# Side-chain choices for a nanobody against beta-phosphoglucomutase

The target is beta-phosphoglucomutase from the Bacteroidota/Chlorobiota group, an enzyme that interconverts beta-glucose 1-phosphate and glucose 6-phosphate. The site is a helix and its neighboring loops, offering both nonpolar and charged surface.

Target sequence: MNIAILFDMDGVIVDSNPYHKLAFQAFLKQHNITLSDEELKTNVFGRTNKEIMSYIFSDDASPQQTEQWANEKEAIFRDLYKEDIKAVKGLHSFLQEIKERGIATAVGTSAPLANLDFVLDLLNIRQYFDVLVHSKDVTHGKPHPEVYLKAAAQLGVAPGNCIVIEDSLPGVQAGLNAGMKVIGITTTHTPEELQDTDLVIQDFDNLSLEKITGLF

Starting nanobody: QLQLVESGGGLVQPGGSLRLSCEASGFTVSDEVMGWYRQAPGKQRELVAFILPDGNTDYADSVKGRFTISRDNAKNTVYLQMNSLRPEDTAIYYCATFGEGSSGRRYLEIYWGKGTPVTVSS

Predicted complex (target, then binder):
Amino acid sequence: MNIAILFDMDGVIVDSNPYHKLAFQAFLKQHNITLSDEELKTNVFGRTNKEIMSYIFSDDASPQQTEQWANEKEAIFRDLYKEDIKAVKGLHSFLQEIKERGIATAVGTSAPLANLDFVLDLLNIRQYFDVLVHSKDVTHGKPHPEVYLKAAAQLGVAPGNCIVIEDSLPGVQAGLNAGMKVIGITTTHTPEELQDTDLVIQDFDNLSLEKITGLF
Amino acid sequence: QLQLVESGGGLVQPGGSLRLSCEASGFTVSDEVMGWYRQAPGKQRELVAFILPDGNTDYADSVKGRFTISRDNAKNTVYLQMNSLRPEDTAIYYCATFGEGSSGRRYLEIYWGKGTPVTVSS
Repeated sequence: MNIAILFDMDGVIVDSNPYHKLAFQAFLKQHNITLSDEELKTNVFGRTNKEIMSYIFSDDASPQQTEQWANEKEAIFRDLYKEDIKAVKGLHSFLQEIKERGIATAVGTSAPLANLDFVLDLLNIRQYFDVLVHSKDVTHGKPHPEVYLKAAAQLGVAPGNCIVIEDSLPGVQAGLNAGMKVIGITTTHTPEELQDTDLVIQDFDNLSLEKITGLF
Repeated sequence: QLQLVESGGGLVQPGGSLRLSCEASGFTVSDEVMGWYRQAPGKQRELVAFILPDGNTDYADSVKGRFTISRDNAKNTVYLQMNSLRPEDTAIYYCATFGEGSSGRRYLEIYWGKGTPVTVSS
């Protein structure tokens, strides 16, 4: 089987974005910062941690300080999510099926290793992934294709035989920039917003091996 | 500011070899994903091979085992060694990298060289 499936984590493996929002709000509260809904929309959503921390604290903070704040926020996220963590519907059965068929698998995430370990360990799904690529494994973040190209190279599968599963617009673009097929999952965006993908699904109960092979 | 200059293309018989070179200026090749693409007449441009900052490489199925991508950091140059060439390898070959557009990380642009033509025929 020459096909590989490359999974994003947040919004694909877990529907975690609501908890990322809660964690960010708790982080702001701990630092005595209040942002309006408009400020969040304008200056936070879709921004890198560096841009966000520069907006809320200072643009003269060291890279070390910015990393410390990001790690603090991610620790809050893990604490808030641990009792509620749940795979996207149908994921476990889908992972079992593709593993039985010998389809190569990877995770390509913008998240730090601590979050990747948290998700894979609590869901007990680590055994289903042949390669894991996280934020410290790459120099460039999505929509740069590096994360998915690195996953493909480590799997030894040509990019044209890879399928990326993504929920985010930058992630979809990363997959397309990598020369891969892209499946959009509607955990974060509408089907219309994901229309540039090769296939749109609501969850993994709506994804089959026939649909996978049919993309080629 | 960013420039990619390909060379080394030409006419070669089936089974022959060519080595393409891509000299980069305006950035350091070892910090970037560097790729070779090709466009055959009447076809869309396709990815052939790439090399990552960490040195990992990958290839399209059609060239795997015959083509090798590499780089020489001292010369800021990326190479494509093409062996066992076939008529279907006939194309214009482009060196490429990804860079930020005018809005920074929000827009990603692919920067292309001028291309170097390769013709494989008897």

Numbering is sequential along each chain and follows no antibody scheme. The target's helix includes P145, E146, L149, K150 and A153, with H140 and H144 in the loop before it and V157 and P159 in the loop after. All structures and outcomes here come from prediction rather than measurement, so real binding may differ. Each mutant is compared with its parent, the best design up to that point.

## 1. V33L+F50H

Q: Binder V33 in CDR1 rests against target H144 and E146, while binder F50 in CDR2 covers target L149, A153 and P159. What does V33L+F50H do?

A: Predicted binding is far weaker, and the mutant cannot be placed reliably. Leucine may crowd its site, or histidine may be too polar for the patch under F50; the effects cannot be separated.

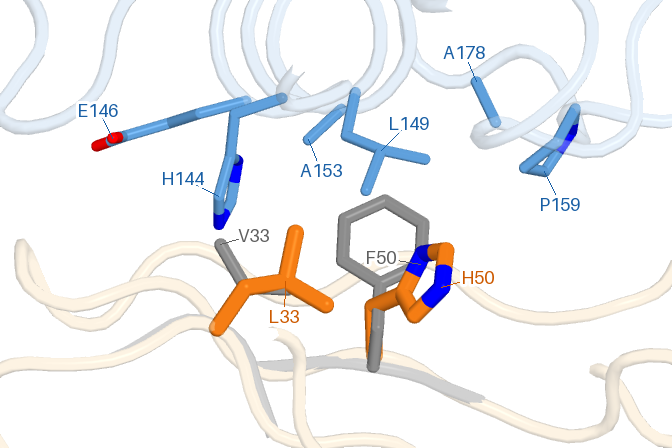
V33L+F50H overlaid on the parent's pose near target H144, E146, L149, A153 and P159, with old side chains gray, new ones orange and target residues blue. These views use one predicted model apiece and draw its polar contacts as dashes; the description keeps to bonds found in a majority of the models.

## 2. D31Q

Q: Binder D31 in CDR1 only grazes target T139 and H140. How does D31Q fare?

A: Predicted binding is essentially unchanged, and the parent stays. Q31 makes a backbone hydrogen bond to target H140, an interaction that probably needs no particular side chain.

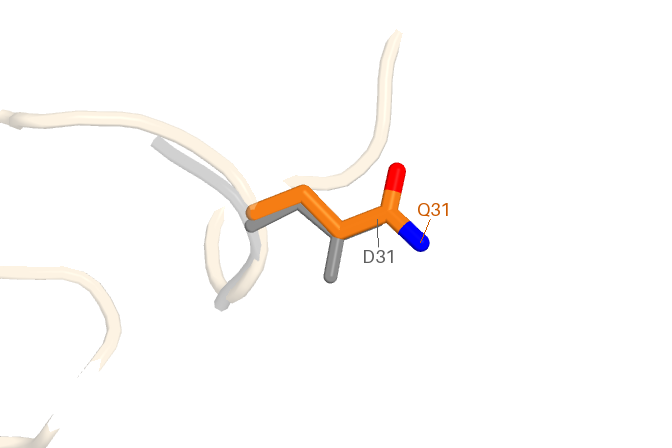
The binder's D31Q substitution in close-up.

## 3. F98D

Q: Binder F98 in CDR3 lies against target H144, P145 and N177. What follows from F98D?

A: The result is a large predicted loss, with no dependable binding geometry. Aspartate probably cannot fill the space the ring leaves, and burying its charge would be costly.

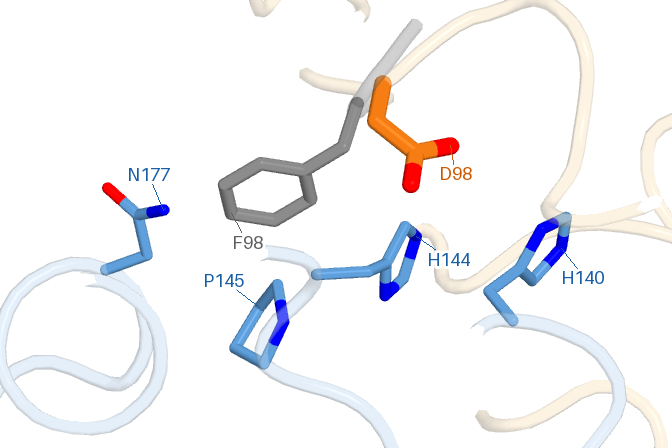
F98D overlaid on the parent's pose beside target H144, P145 and N177.

## 4. E32D+F98M

Q: Binder E32 in CDR1 hydrogen-bonds to target H140, and binder F98 meets target H144, P145 and N177. What is the effect of E32D+F98M?

A: The pair is strongly disfavored by the calculation. D32 touches and hydrogen-bonds to target H144 instead of H140, M98 retains only target P145, and binder V33 gains contact with target L149. The new interactions seem not to repay the lost ones, though neither substitution can be blamed alone.

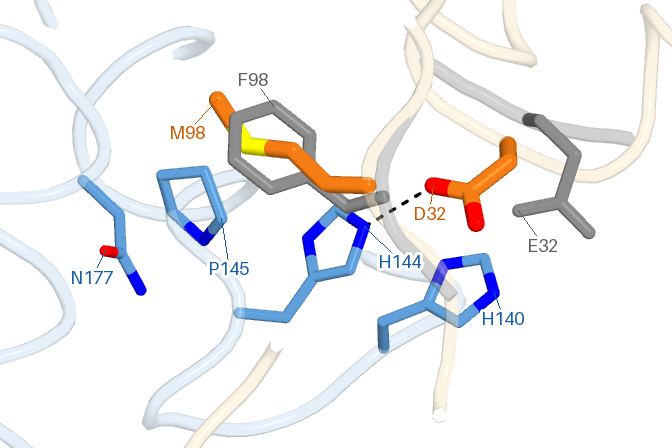
E32D+F98M with target H140, H144, P145 and N177.

## 5. D58K

Q: Binder D58 in CDR2 sits against target A153. What happens when D58K reverses its charge?

A: Predicted binding is sharply reduced, and the complex becomes too uncertain to assign contacts. The old contact does not explain this, although a positive charge may be unwelcome near this end of the helix.

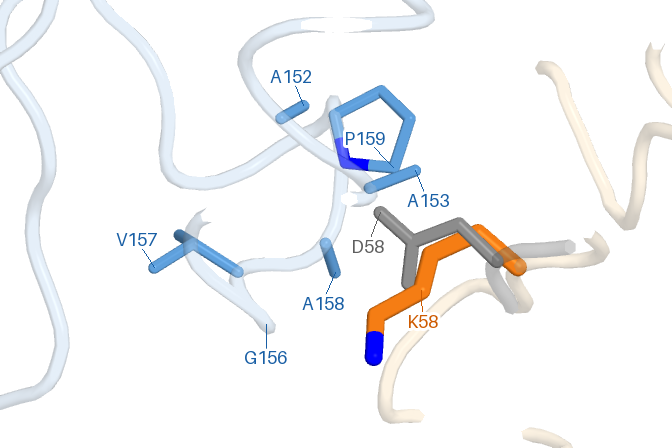
D58K with target A152, A153, G156 and V157.

## 6. F98Y+R106D

Q: In CDR3, binder F98 contacts target H144, P145 and N177, while binder R106 lies near the similarly charged target R47. How does F98Y+R106D compare?

A: It is predicted to be highly deleterious and yields no trustworthy placement. Aspartate should remove the repulsion, so a poorly accommodated tyrosine hydroxyl is a plausible cause, but this mutant does not isolate it.

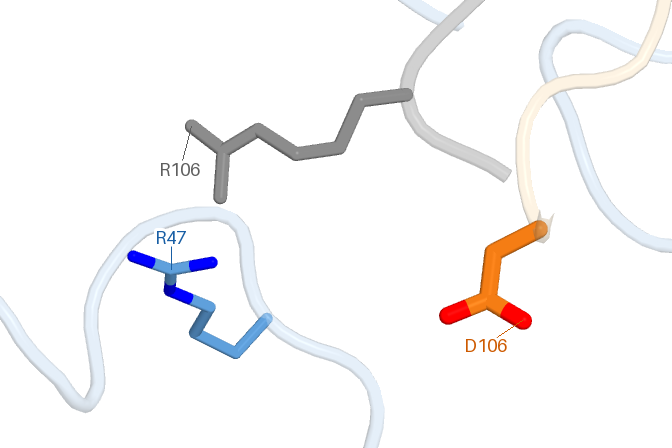
R106D overlaid on the parent's pose near target R47.

## 7. L108V

Q: Binder L108 in CDR3 leans on target P143 and H144. What does L108V bring?

A: Predicted binding is stronger, and this mutant becomes the parent. V108 touches the same target residues, so the contacts do not explain the gain. The shorter, beta-branched side chain may fit more easily or steady the loop.

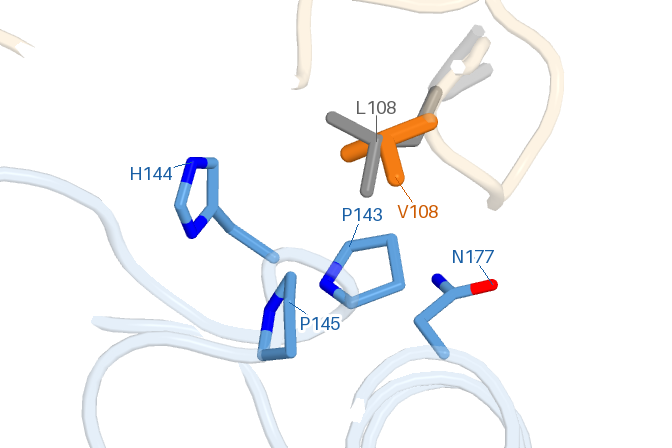
L108V with target P143, H144, P145 and N177.

## 8. Y59F

Q: Binder Y59 in CDR2 brushes target A158 and P159. What is the effect of removing its hydroxyl with Y59F?

A: The substitution is predicted to be neutral and is not kept. F59 remains just as peripheral, suggesting that the hydroxyl contributes little.

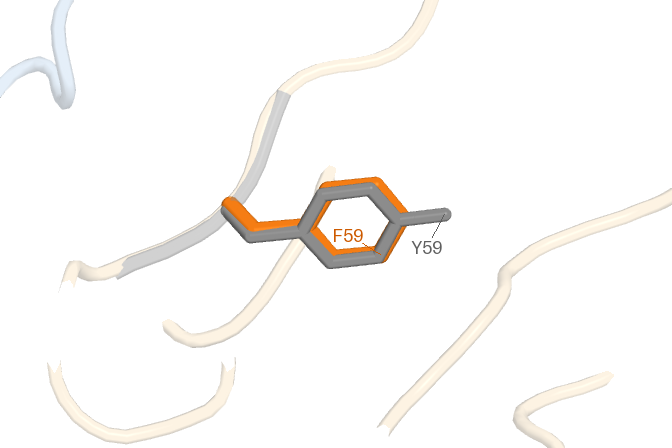
The binder's Y59F substitution in close-up.

## 9. D58E

Q: Binder D58 contacts target A153. How does D58E, which lengthens the acidic side chain, fare?

A: Predicted binding is about the same, so D58 stays. E58 keeps target A153, reaches G156 and V157, and hydrogen-bonds to the V157 backbone. The cost of ordering a more flexible side chain may offset these additions.

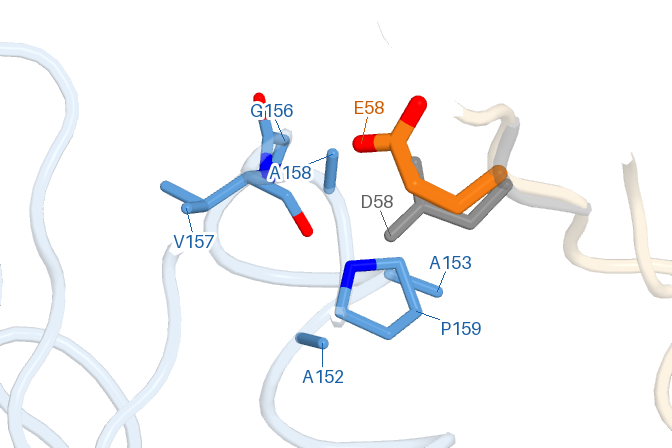
D58E with target A153, G156 and V157.

## 10. L52F

Q: Binder L52 in CDR2 nestles against target L149 and K150. What comes of L52F?

A: A large predicted loss follows, and the binder's position becomes uncertain. Phenylalanine is also hydrophobic, so its bulk or flat shape is the likely problem against the helix.

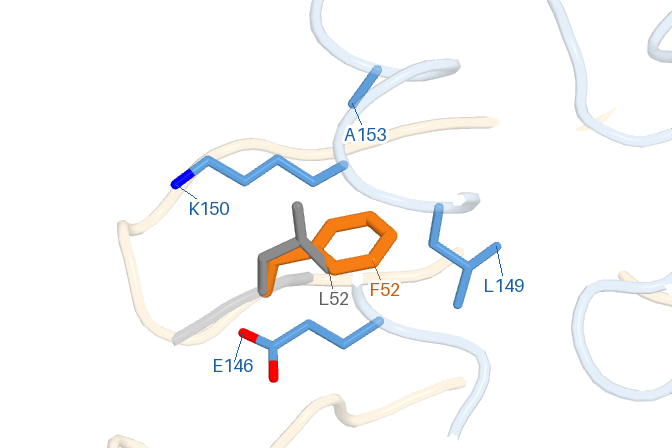
L52F overlaid on the parent's pose beside target E146, L149, K150 and A153.

## 11. E32L+L52Q

Q: Binder E32 hydrogen-bonds to target H140, and binder L52 touches target L149 and K150. What does E32L+L52Q do?

A: Predicted binding is much weaker, with no credible arrangement of the complex. A leucine side chain cannot form the hydrogen bond, and glutamine puts a polar group into a largely nonpolar contact. Either or both could be responsible.

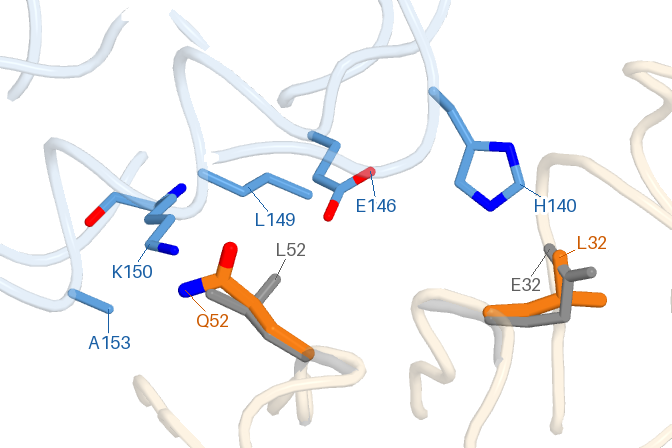
E32L+L52Q overlaid on the parent's pose near target H140, L149 and K150.

## 12. F98L

Q: In the current parent, binder F98 rests on target H144 and P145. How does F98L compare?

A: It is heavily disfavored by the calculation, which finds no reliable placement. Hydrophobicity alone appears insufficient here; the size and flat face of the ring probably matter too.

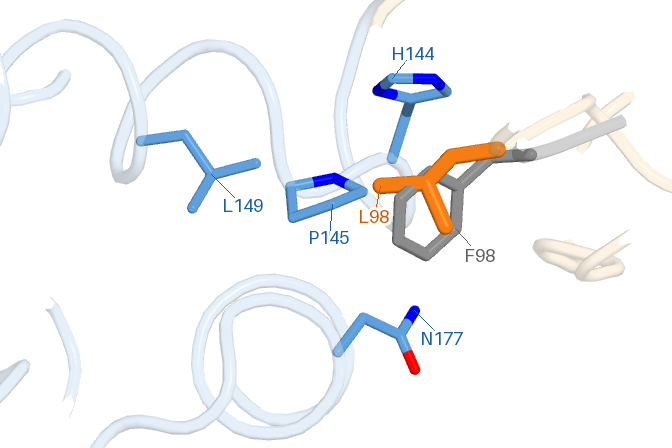
F98L with target H144, P145, L149 and N177.

## 13. D58N+R106F

Q: Binder D58 touches target A153, and binder R106 is close to target R47. What results from D58N+R106F?

A: Predicted binding is improved, and both substitutions join V108 in the parent. N58 keeps target A153 and hydrogen-bonds to the backbone of A152 and V157. F106 settles against target P170, although binder R105 now approaches target R47. Unlike aspartate, asparagine can donate hydrogen bonds to backbone carbonyls, and phenylalanine adds nonpolar contact. Either may underlie the gain.

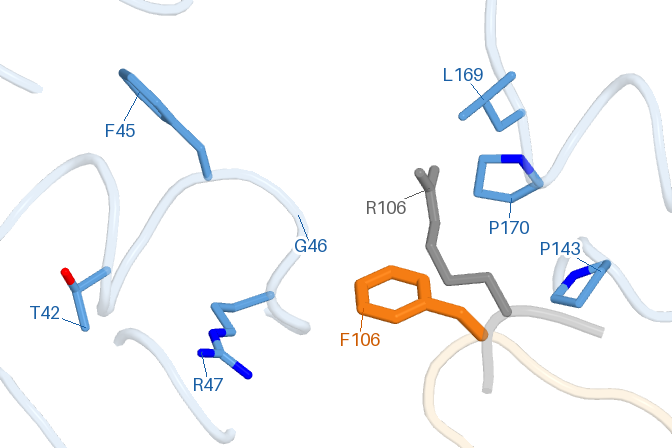
R106F with target R47, P143, L169 and P170.

## 14. F106H

Q: Binder F106 now lies against target P170. What is the outcome of F106H?

A: It is a predicted gain, and H106 is carried forward. The histidine only skims target R47, E51 and P143, while binder P53 regains a contact with target E146 seen in the starting design. These light contacts explain little, but a smaller, more polar ring may suit the charged edge of the site.

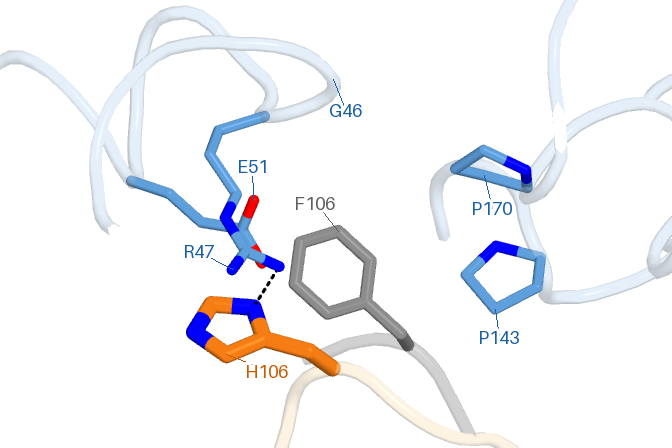
F106H with target R47, E51, P143 and P170.

## 15. F98E

Q: Binder F98 contacts target H144, P145 and N177 in this parent. What happens with F98E?

A: Predicted binding is greatly reduced, and no convincing complex emerges. Glutamate reaches farther than aspartate but presumably has the same drawback, placing a charge where an aromatic surface fits.

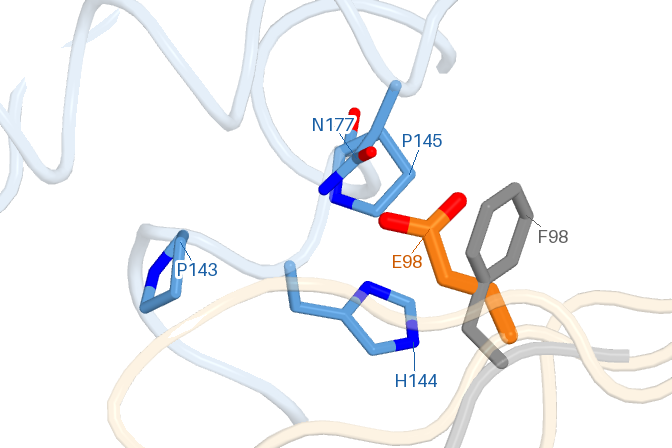
F98E overlaid on the parent's pose beside target P143, H144, P145 and N177.

## 16. E32Y

Q: Binder E32 forms a hydrogen bond with target H140. How does E32Y fare?

A: It is predicted to be deleterious, though less severely than the other losses. Y32 rests against target H140 without the hydrogen bond, and binder D31 loses the backbone hydrogen bond it makes to H140 in the parent. Ring contact apparently does not replace these polar interactions.

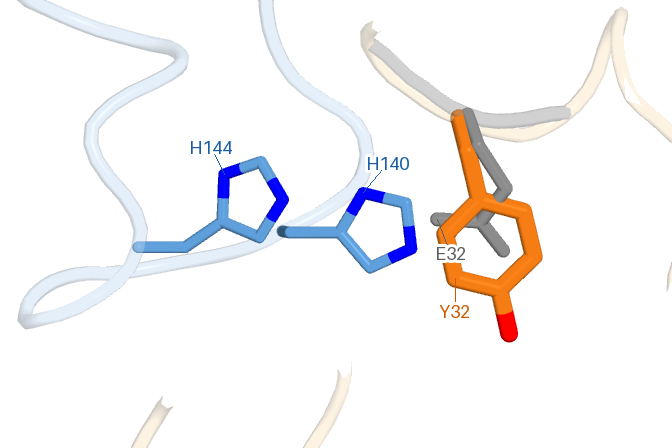
E32Y with target H140 and H144.

## 17. V33N

Q: Binder V33 sits against target H144 and E146. What does V33N do?

A: Predicted binding is far weaker, and the interface cannot be modelled with confidence. Asparagine is similar in size to valine, so its polarity or the loss of beta-branching is the likelier cause.

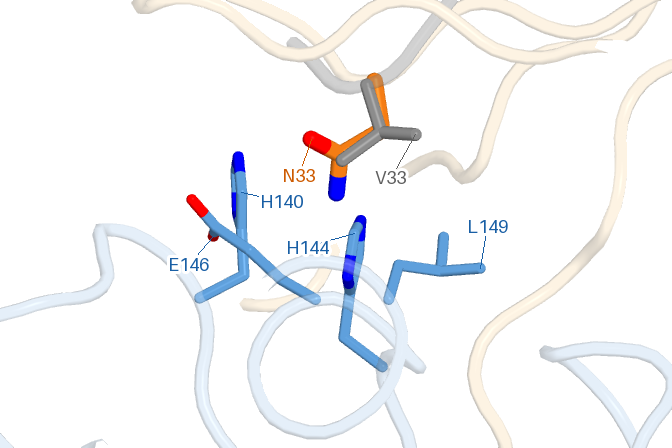
V33N with target H140, H144, E146 and L149.

## What the predictions favor

The best design is mutant 14, which carries D58N+R106H+L108V relative to the start and has far stronger predicted binding, with a confidently modelled interface.

Final nanobody: QLQLVESGGGLVQPGGSLRLSCEASGFTVSDEVMGWYRQAPGKQRELVAFILPDGNTNYADSVKGRFTISRDNAKNTVYLQMNSLRPEDTAIYYCATFGEGSSGRHYVEIYWGKGTPVTVSS

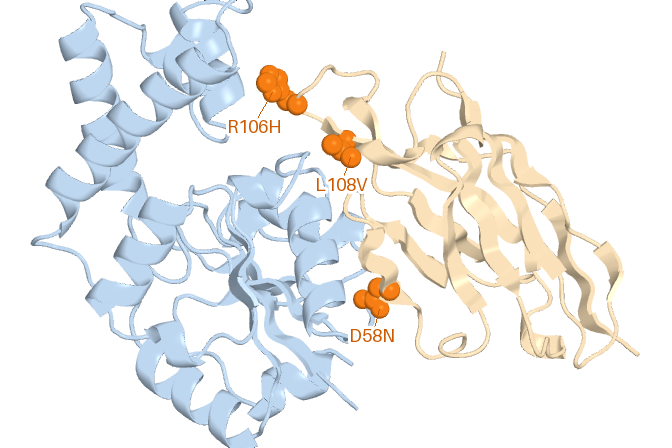
The final complex, with the target pale blue, the binder pale orange and the side chains that differ from the start as orange spheres.

The predictions favor a closely fitted nonpolar core. Binder F98 lies on target H144, P145 and N177, and binder V33 on target H144 and E146. Binder F50 and L52 cover the helix around target L149, although F50 is never varied alone. Beside target P143 and H144, valine is preferred to leucine at binder position 108.

Polar contacts surround this core. Binder E32 and the D31 backbone hydrogen-bond to target H140, and binder N58 to the backbone of target V157, though N58 is favored only as part of a pair. The salt bridge from binder D54 to target K150 and the hydrogen bond from binder D61 to target N161 are present but untested. At the rim, histidine is preferred to phenylalanine at binder position 106, while D31Q and Y59F make little difference.

On the binder, the calculations argue against an acid or leucine at 98, a bulky ring at 52, asparagine at 33, lysine at 58 and tyrosine at 32. They favor matching the shape of each core side chain as well as its hydrophobicity, while preserving the hydrogen bonds around it.